Biochemist: How does an antibody grip a site made largely of loops, where tyrosine rings sit among glycines and acidic side chains? Our target is a DUF7574 domain-containing protein from unclassified Caudoviricetes.

Target: MALVTKFNYETMTNEAVPGTEDFIAVHDFYGGGYDWSSFHAYYSPSARRFFWYTDSGCSCYGPMESVDSIGDFEVGSREDLIRAWNAWAVVTRDYDVTLDEKISGALEIRRFKEAA

Starting Fv: VH: DVQLQESGPSLVKPSQTLSLTCSVTGDSITRGFWSWIRKFPGNRLEYMGFVLTKGKAVYNPSLKSRISITRDTSKNQYYLDLNSVTTEDTATYYCANHNGEYWGQGTLVTVSA VL: DIVLTQSPATLSVTPGNSVSLSCRASQSVDDDLHWYQQKSHESPRLLIKYANQLQSGIPSRFSGSGSGTDFTLSINSVETEDFGMYFCQQPNKRNITFGGGTKLEIK

A model of the two together, with the target as the first chain:
Amino acid sequence: MALVTKFNYETMTNEAVPGTEDFIAVHDFYGGGYDWSSFHAYYSPSARRFFWYTDSGCSCYGPMESVDSIGDFEVGSREDLIRAWNAWAVVTRDYDVTLDEKISGALEIRRFKEAA
Amino acid sequence: DVQLQESGPSLVKPSQTLSLTCSVTGDSITRGFWSWIRKFPGNRLEYMGFVLTKGKAVYNPSLKSRISITRDTSKNQYYLDLNSVTTEDTATYYCANHNGEYWGQGTLVTVSA
Amino acid sequence: DIVLTQSPATLSVTPGNSVSLSCRASQSVDDDLHWYQQKSHESPRLLIKYANQLQSGIPSRFSGSGSGTDFTLSINSVETEDFGMYFCQQPNKRNITFGGGTKLEIK
Repeated sequence: MALVTKFNYETMTNEAVPGTEDFIAVHDFYGGGYDWSSFHAYYSPSARRFFWYTDSGCSCYGPMESVDSIGDFEVGSREDLIRAWNAWAVVTRDYDVTLDEKISGALEIRRFKEAA
Repeated sequence: DVQLQESGPSLVKPSQTLSLTCSVTGDSITRGFWSWIRKFPGNRLEYMGFVLTKGKAVYNPSLKSRISITRDTSKNQYYLDLNSVTTEDTATYYCANHNGEYWGQGTLVTVSA
Repeated sequence: DIVLTQSPATLSVTPGNSVSLSCRASQSVDDDLHWYQQKSHESPRLLIKYANQLQSGIPSRFSGSGSGTDFTLSINSVETEDFGMYFCQQPNKRNITFGGGTKLEIK
């Protein structure tokens, strides 16, 4: 089952976003309440690169509903992803991301085992 | 035209799992966020958690070790499971949509030996 | 968690008079504060979103004000149908929380 999907209102089905079919979840974070901020990170075994997407919104729609293609993601190494997570967590307001959550997220990214 | 209806047992014994169903008509549970809220005797409201548009749940940290919110999109239903209940979990349980515009009627669940 | 403190706990009023209900947050919630009414044996009813946005179908005698930490729900010329519980809610900061409620009752 694809991890990155877009809902098609004409068919009433979730469809895989092109290029993301092999994504493996690395880190998936939700902060806030009905208004929210989120950080989504994946690894592509075929590309041997990390991909991530940040989002924000209200409860009238969910995280990543605007993602149409793999080109909407940031891409880089594990260290690039850790830097992006740390920077995003700092900029995101205190009550959306705690210090403990920032540290835990960075550790989760470091501990991710890449498939060969 | 959106309607929510809670269903499940009205009596649960201590240490058991409390399981409730919210049936939704008039909108898809894949749109917006869908929540569980409870009201204790004495009129205290507690937000328990909600399910996001793609099925991940967000929980009140005070309940995180005991709570599970899941869904079945083919039935347009979402569920509450609360493990290891005590008499302190006696409350009226509501399902509601994300912005609080639509609520179920509420179901009283009593936890008693 | 952000604690919402509502006062008074009980407010007795003669129909036709006006009242104000207070909600104070333990830290700023900007304008992210909602008000609900709950009558006996009913589910909560959303009255006001974002401090001052009156919801469709709610009588114009209801209004809200405030920002940051101090918020007020006002009811001009209370009617008999207005008696019941009133709750404030902050829906967006950390965990969603509710105030302890104010009971509006006939004097």

Structural biologist: It has to cover rings without burying polar groups unpaired. The structures and outcomes here are all predictions, and real binding may differ. Numbering is sequential along each chain.

Biochemist: Consider heavy-chain Ser35Asn/light-chain Arg94Gly. Does it raise, lower, or preserve binding?

Structural biologist: Lowers it, by prediction. Heavy-chain Ser35 has no stable target contact, while light-chain Arg94, in CDR-L3, rests against target Thr98. Glycine removes that side chain and may loosen the loop, but the variant cannot be placed reliably, and either mutation could be responsible.

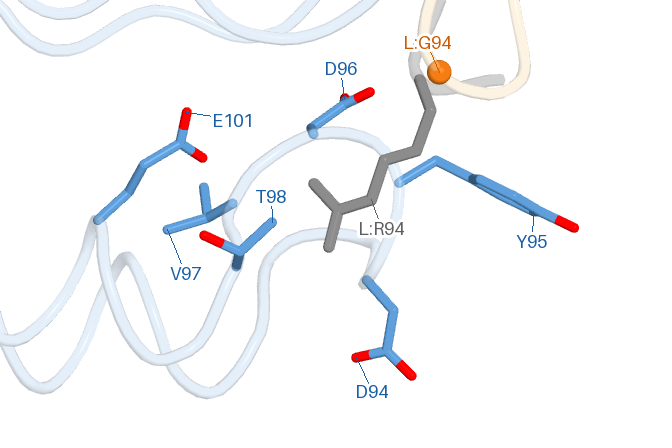
Light-chain Arg94Gly near target Thr98 and Glu101, with the old side chain gray, the new orange and target residues blue. The close-ups each come from a single predicted structure, whose polar contacts are dashed; the description keeps to bonds found in a majority of the models.

Biochemist: Say we engineer in light-chain Pro91Leu/Arg94Gly. Gain, loss, or no real change?

Structural biologist: A predicted loss, with no dependable pose. Light-chain Pro91 lies against target Tyr34, and their backbones hydrogen-bond. Removing a proline while adding a glycine may leave CDR-L3 too flexible.

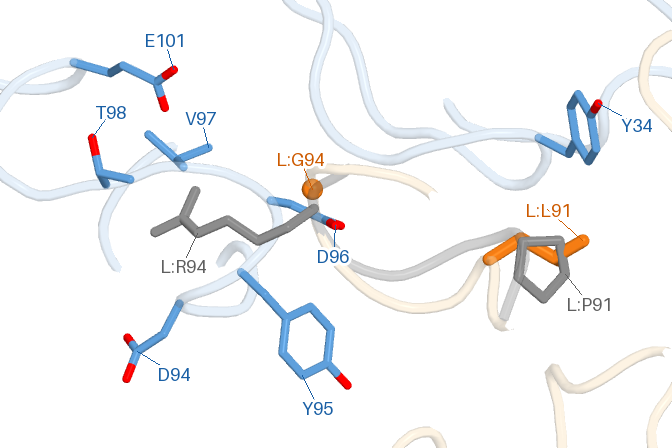
Light-chain Pro91Leu/Arg94Gly overlaid on the earlier pose, near target Tyr34 and Thr98.

Biochemist: With heavy-chain Phe33Tyr/Phe50Val, does the binder become less sticky?

Structural biologist: Yes, less sticky in the model. Both phenylalanines touch target Tyr30, and heavy-chain Phe33 also meets target Trp36, Ser59 and Gly62. Adding a hydroxyl to one ring and removing the other could disrupt this aromatic cluster, though the new arrangement is uncertain.

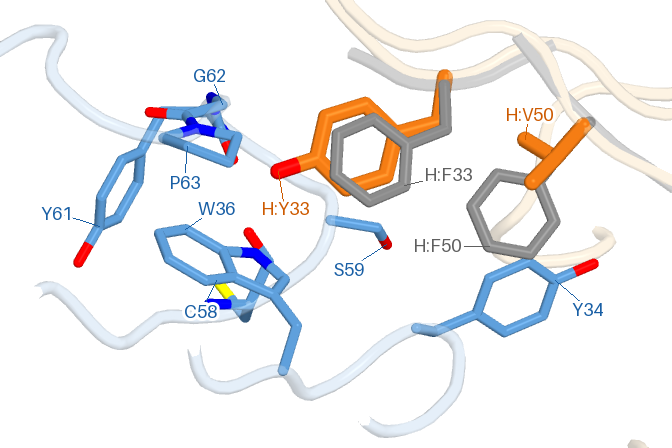
Heavy-chain Phe33Tyr/Phe50Val overlaid on the earlier pose, near target Trp36 and Ser59.

Biochemist: Is light-chain Pro91Glu/Asn92Asp a downgrade from the current lead?

Structural biologist: Yes, a predicted downgrade, so we keep the starting design. Light-chain Asn92 hydrogen-bonds with target Gly33, Tyr34 and Asp35. No convincing complex emerges, perhaps because the two new carboxylates repel that aspartate.

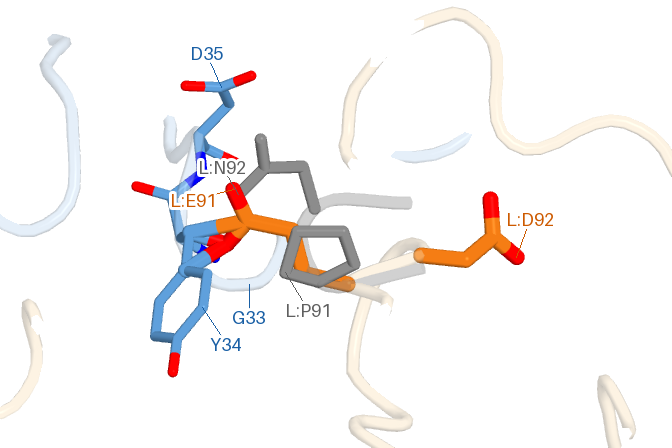
Light-chain Pro91Glu/Asn92Asp beside target Gly33, Tyr34 and Asp35.

Biochemist: How would you describe the impact of heavy-chain Lys54Leu/Glu101Asp?

Structural biologist: Positive, the model suggests, and it becomes the current lead. In CDR-H2, the lysine's hydrogen bond to the target Thr5 backbone gives way to a leucine grazing target Leu3, Thr5 and Tyr42. Heavy-chain position 101 has no lasting contact either way.

The binder also shifts. Light-chain Pro91 and Asn92 lose bonds to the target backbone at Gly33 and Tyr34, while heavy-chain Gly32 gains one to target Glu65, and light-chain Asp32 to target Tyr95. This reseating may explain the gain, but neither mutation can be credited alone.

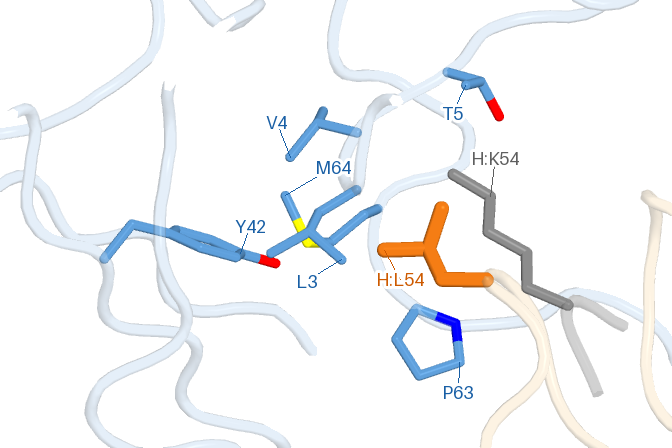
Heavy-chain Lys54Leu near target Leu3, Thr5 and Tyr42.

Biochemist: Consider light-chain Asp32Ala. Is binding raised, lowered, or preserved?

Structural biologist: Lowered, as computed. Alanine in this CDR-L1 position still touches target Tyr95 but loses the hydrogen bond. A new bond from light-chain Tyr50 to the target Asp35 backbone apparently fails to compensate.

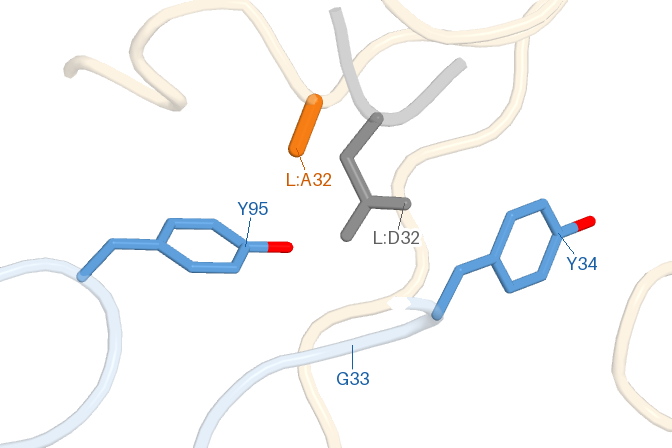
Light-chain Asp32Ala beside target Tyr34 and Tyr95.

Biochemist: Say we introduce light-chain Asp30Ser. Gain, loss, or no real change?

Structural biologist: A predicted gain, and it is carried forward. Neither residue holds a steady target contact, so contacts don't explain it. Shedding negative charge near an acidic target is one possibility.

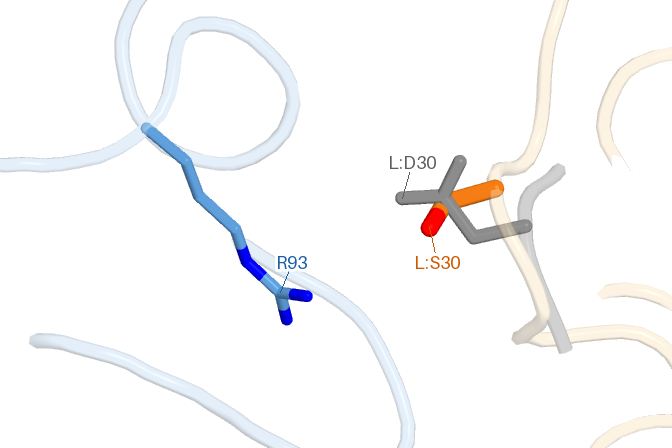
Light-chain Asp30Ser with target Arg93.

Biochemist: Does heavy-chain Phe33Tyr/light-chain Val29Leu make the binder less sticky?

Structural biologist: Yes, far less by prediction, with no trustworthy pose. Heavy-chain Phe33 nestles among target Tyr30, Trp36, Ser59 and Tyr61 through Pro63, whereas light-chain Val29 only brushes target Tyr95. Both variants carrying this tyrosine fare worse, suggesting its hydroxyl fits poorly, although neither isolates it.

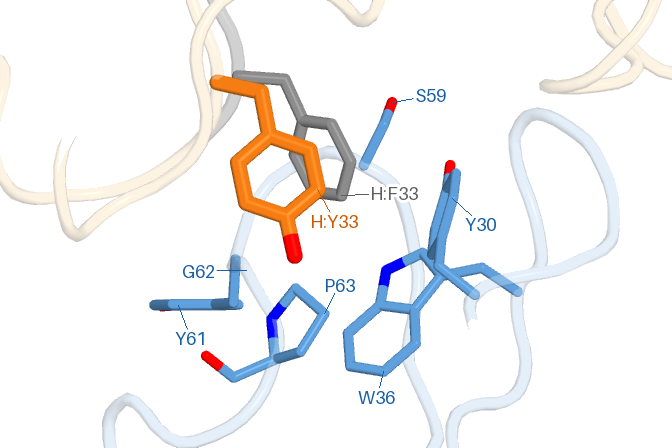
Heavy-chain Phe33Tyr overlaid on the earlier pose, among target Tyr30, Trp36 and Tyr61.

Biochemist: Should heavy-chain Lys56Ile/Asn99Leu count as a downgrade?

Structural biologist: No, essentially a lateral move in the model, and it is not kept. Isoleucine gives up the salt bridge to target Asp28. In CDR-H3, leucine trades a hydrogen bond to target Ser59 for packing against target Tyr34. Heavy-chain Thr53 also gains a bond to target Glu65, so gains and losses may cancel.

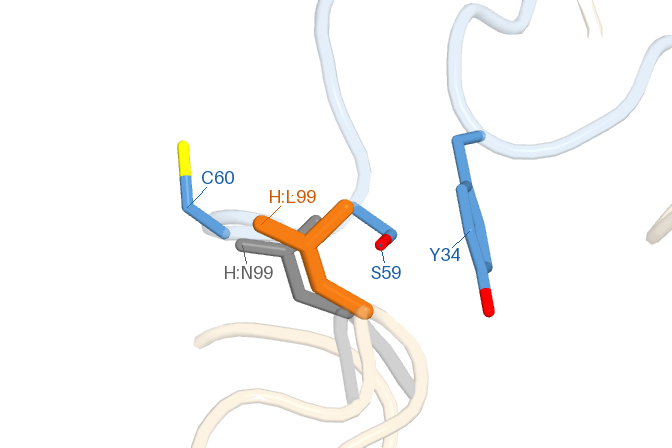
Heavy-chain Asn99Leu near target Tyr34 and Ser59.

Biochemist: What is the impact of heavy-chain Arg31Ser/light-chain Lys93Ala?

Structural biologist: Positive, by prediction, and both join the current lead. The arginine leans on target Glu65, whereas serine skims target Ser59 and Cys60. Alanine loses the lysine's bond to the target Tyr30 backbone but keeps the packing there and the backbone bond with target Gly32.

Some CDR-H1 contacts disappear, while heavy-chain Thr53 gains hydrogen bonds to target Gly62 and Glu65, and heavy-chain Leu54 a backbone bond to target Asn14. Together, the shorter side chains may let CDR-H2 settle in.

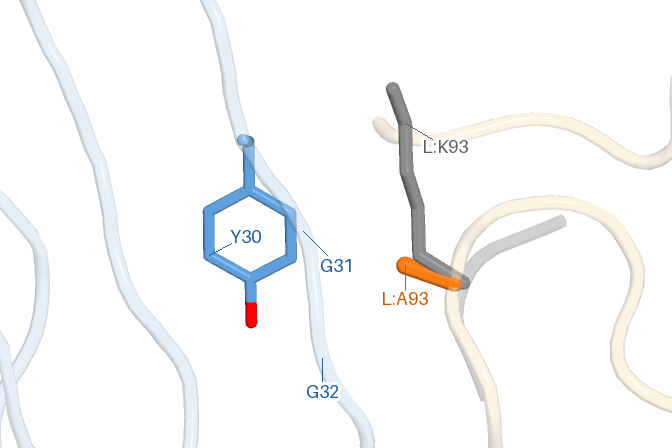
Light-chain Lys93Ala beside target Tyr30 and Gly32.

Biochemist: Consider light-chain Gln90Tyr. Does binding rise, fall, or hold?

Structural biologist: Predicted binding falls sharply. Glutamine scarcely reaches target Tyr95, and tyrosine packs against it, but heavy-chain Val58 and Asn99 lose their packing with target Tyr30 and Tyr34, respectively. That hardly explains so large a drop; the bulky ring may distort the base of CDR-L3.

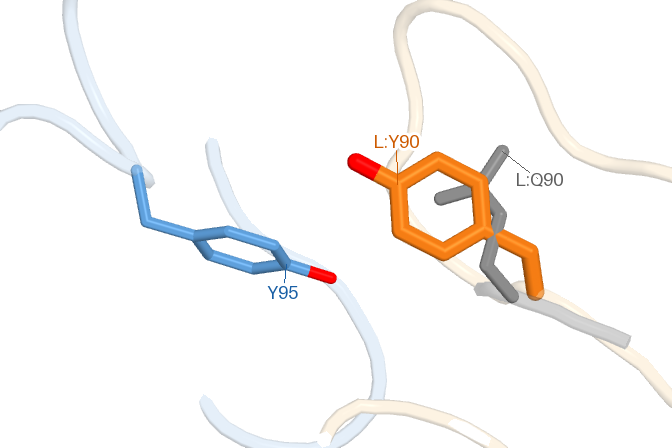
Light-chain Gln90Tyr beside target Tyr95.

Biochemist: Say we put in light-chain Asn92Trp. Gain, loss, or neither?

Structural biologist: A large computed loss, without a credible pose. The asparagine lies against target Tyr95 and hydrogen-bonds to its backbone. Tryptophan probably cannot reproduce that small amide's geometry.

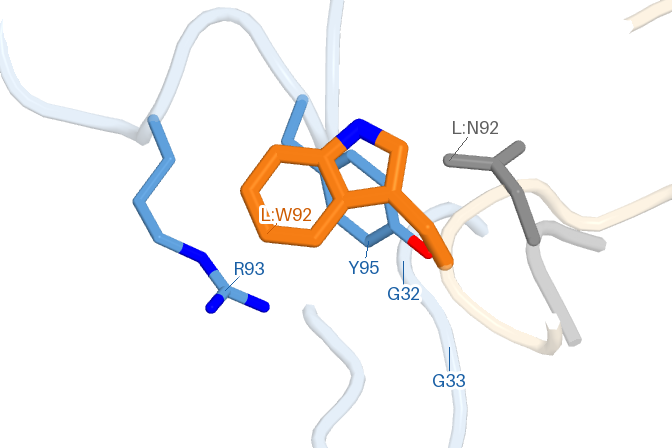
Light-chain Asn92Trp overlaid on the earlier pose, near target Gly33 and Tyr95.

Biochemist: Is the binder less sticky with heavy-chain Leu52Ile/light-chain Asn92Leu?

Structural biologist: Yes, much less, as modelled. The isoleucine keeps contact with target Tyr30 but loses target Pro63. The light-chain leucine touches target Tyr95 without the backbone bond, and the binder shifts. Since leucine is near asparagine's size, polarity may matter here as well as bulk, though the heavy-chain mutation could contribute.

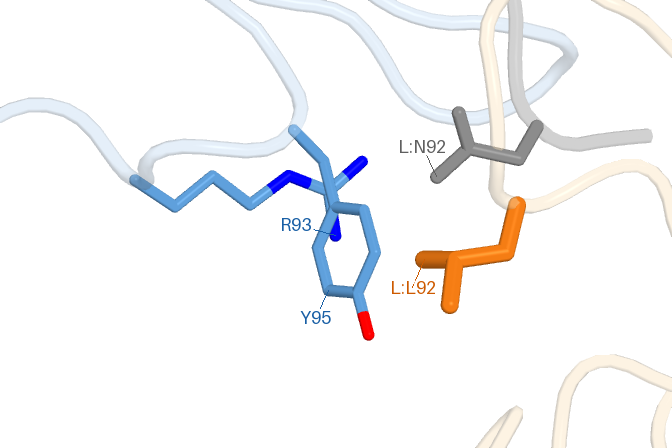
Light-chain Asn92Leu near target Arg93 and Tyr95, with the old binder overlaid on the new pose.

Biochemist: Would light-chain Tyr50Gly/Arg94Tyr be a downgrade?

Structural biologist: Yes, a steep predicted one, with the pose unresolved. In the current lead, light-chain Tyr50 covers target Tyr34, while light-chain Arg94 bonds to the target Asp96 backbone and pairs with target Glu101. Removing both a ring and a charge plausibly costs two anchors.

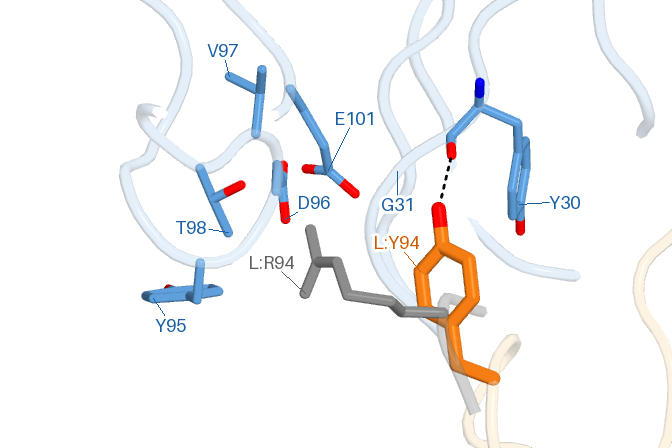
Light-chain Arg94Tyr near target Asp96 and Glu101.

Biochemist: How would you describe the impact of heavy-chain Phe50Ala/light-chain Arg94Ser?

Structural biologist: Strongly negative, by prediction, with no reliable placement. Alanine lacks the ring that meets target Tyr30, and serine cannot form the salt bridge to target Glu101. Every variant replacing either residue fares worse, but always with a second mutation present.

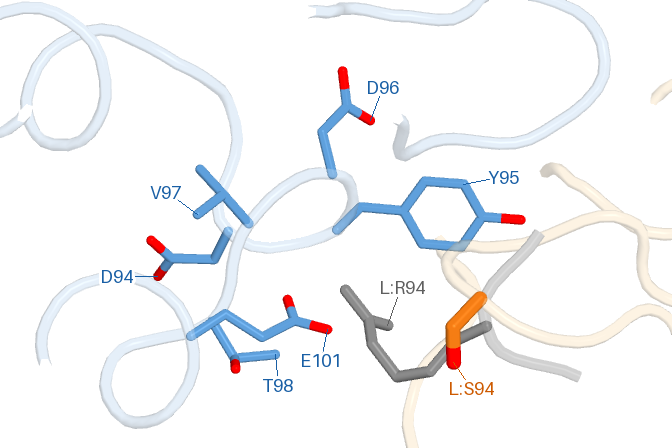
Light-chain Arg94Ser overlaid on the earlier pose, near target Asp96 and Glu101.

Biochemist: Which design comes out best overall?

Structural biologist: The one carrying heavy-chain Arg31Ser/Lys54Leu/Glu101Asp and light-chain Asp30Ser/Lys93Ala. It is predicted to be far better than the start, with a confidently modelled interface.

Final Fv: VH: DVQLQESGPSLVKPSQTLSLTCSVTGDSITSGFWSWIRKFPGNRLEYMGFVLTLGKAVYNPSLKSRISITRDTSKNQYYLDLNSVTTEDTATYYCANHNGDYWGQGTLVTVSA VL: DIVLTQSPATLSVTPGNSVSLSCRASQSVSDDLHWYQQKSHESPRLLIKYANQLQSGIPSRFSGSGSGTDFTLSINSVETEDFGMYFCQQPNARNITFGGGTKLEIK

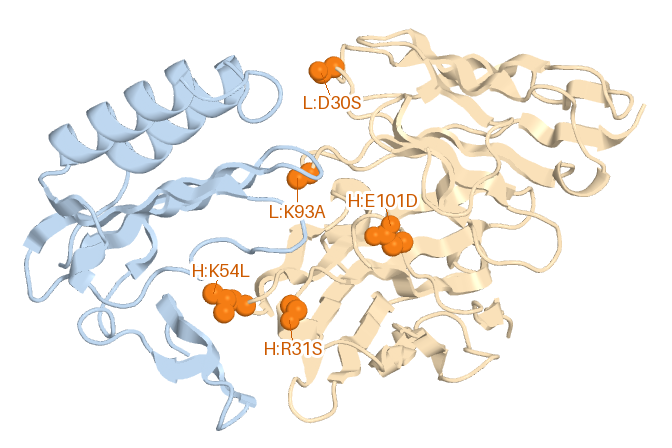
The final complex, with the target pale blue, the binder pale orange and side chains that differ from the start as orange spheres.

Biochemist: So what does this target want from a binder?

Structural biologist: The predictions favor nonpolar cover for target Tyr30, Trp36 and the Tyr61 loop, supplied by heavy-chain Phe33, Phe50 and Leu52, with light-chain Tyr50 and Pro91 against target Tyr34. They favor small hydrogen-bonding partners too: light-chain Asp32 and Asn92 for target Tyr95, and heavy-chain Thr53 for target Glu65. Light-chain Arg94 supplies a positive charge for target Glu101. Of these, only light-chain Asp32 and Asn92 have support from single mutations.

Around that core, the preferred combination has serine at light-chain 30 and heavy-chain 31, alanine at light-chain 93 and leucine at heavy-chain 54, all replacing charged residues. The predictions argue against bulky rings at light-chain 90 or 92, paired acids near target Asp35 and, more tentatively, a hydroxyl on heavy-chain Phe33.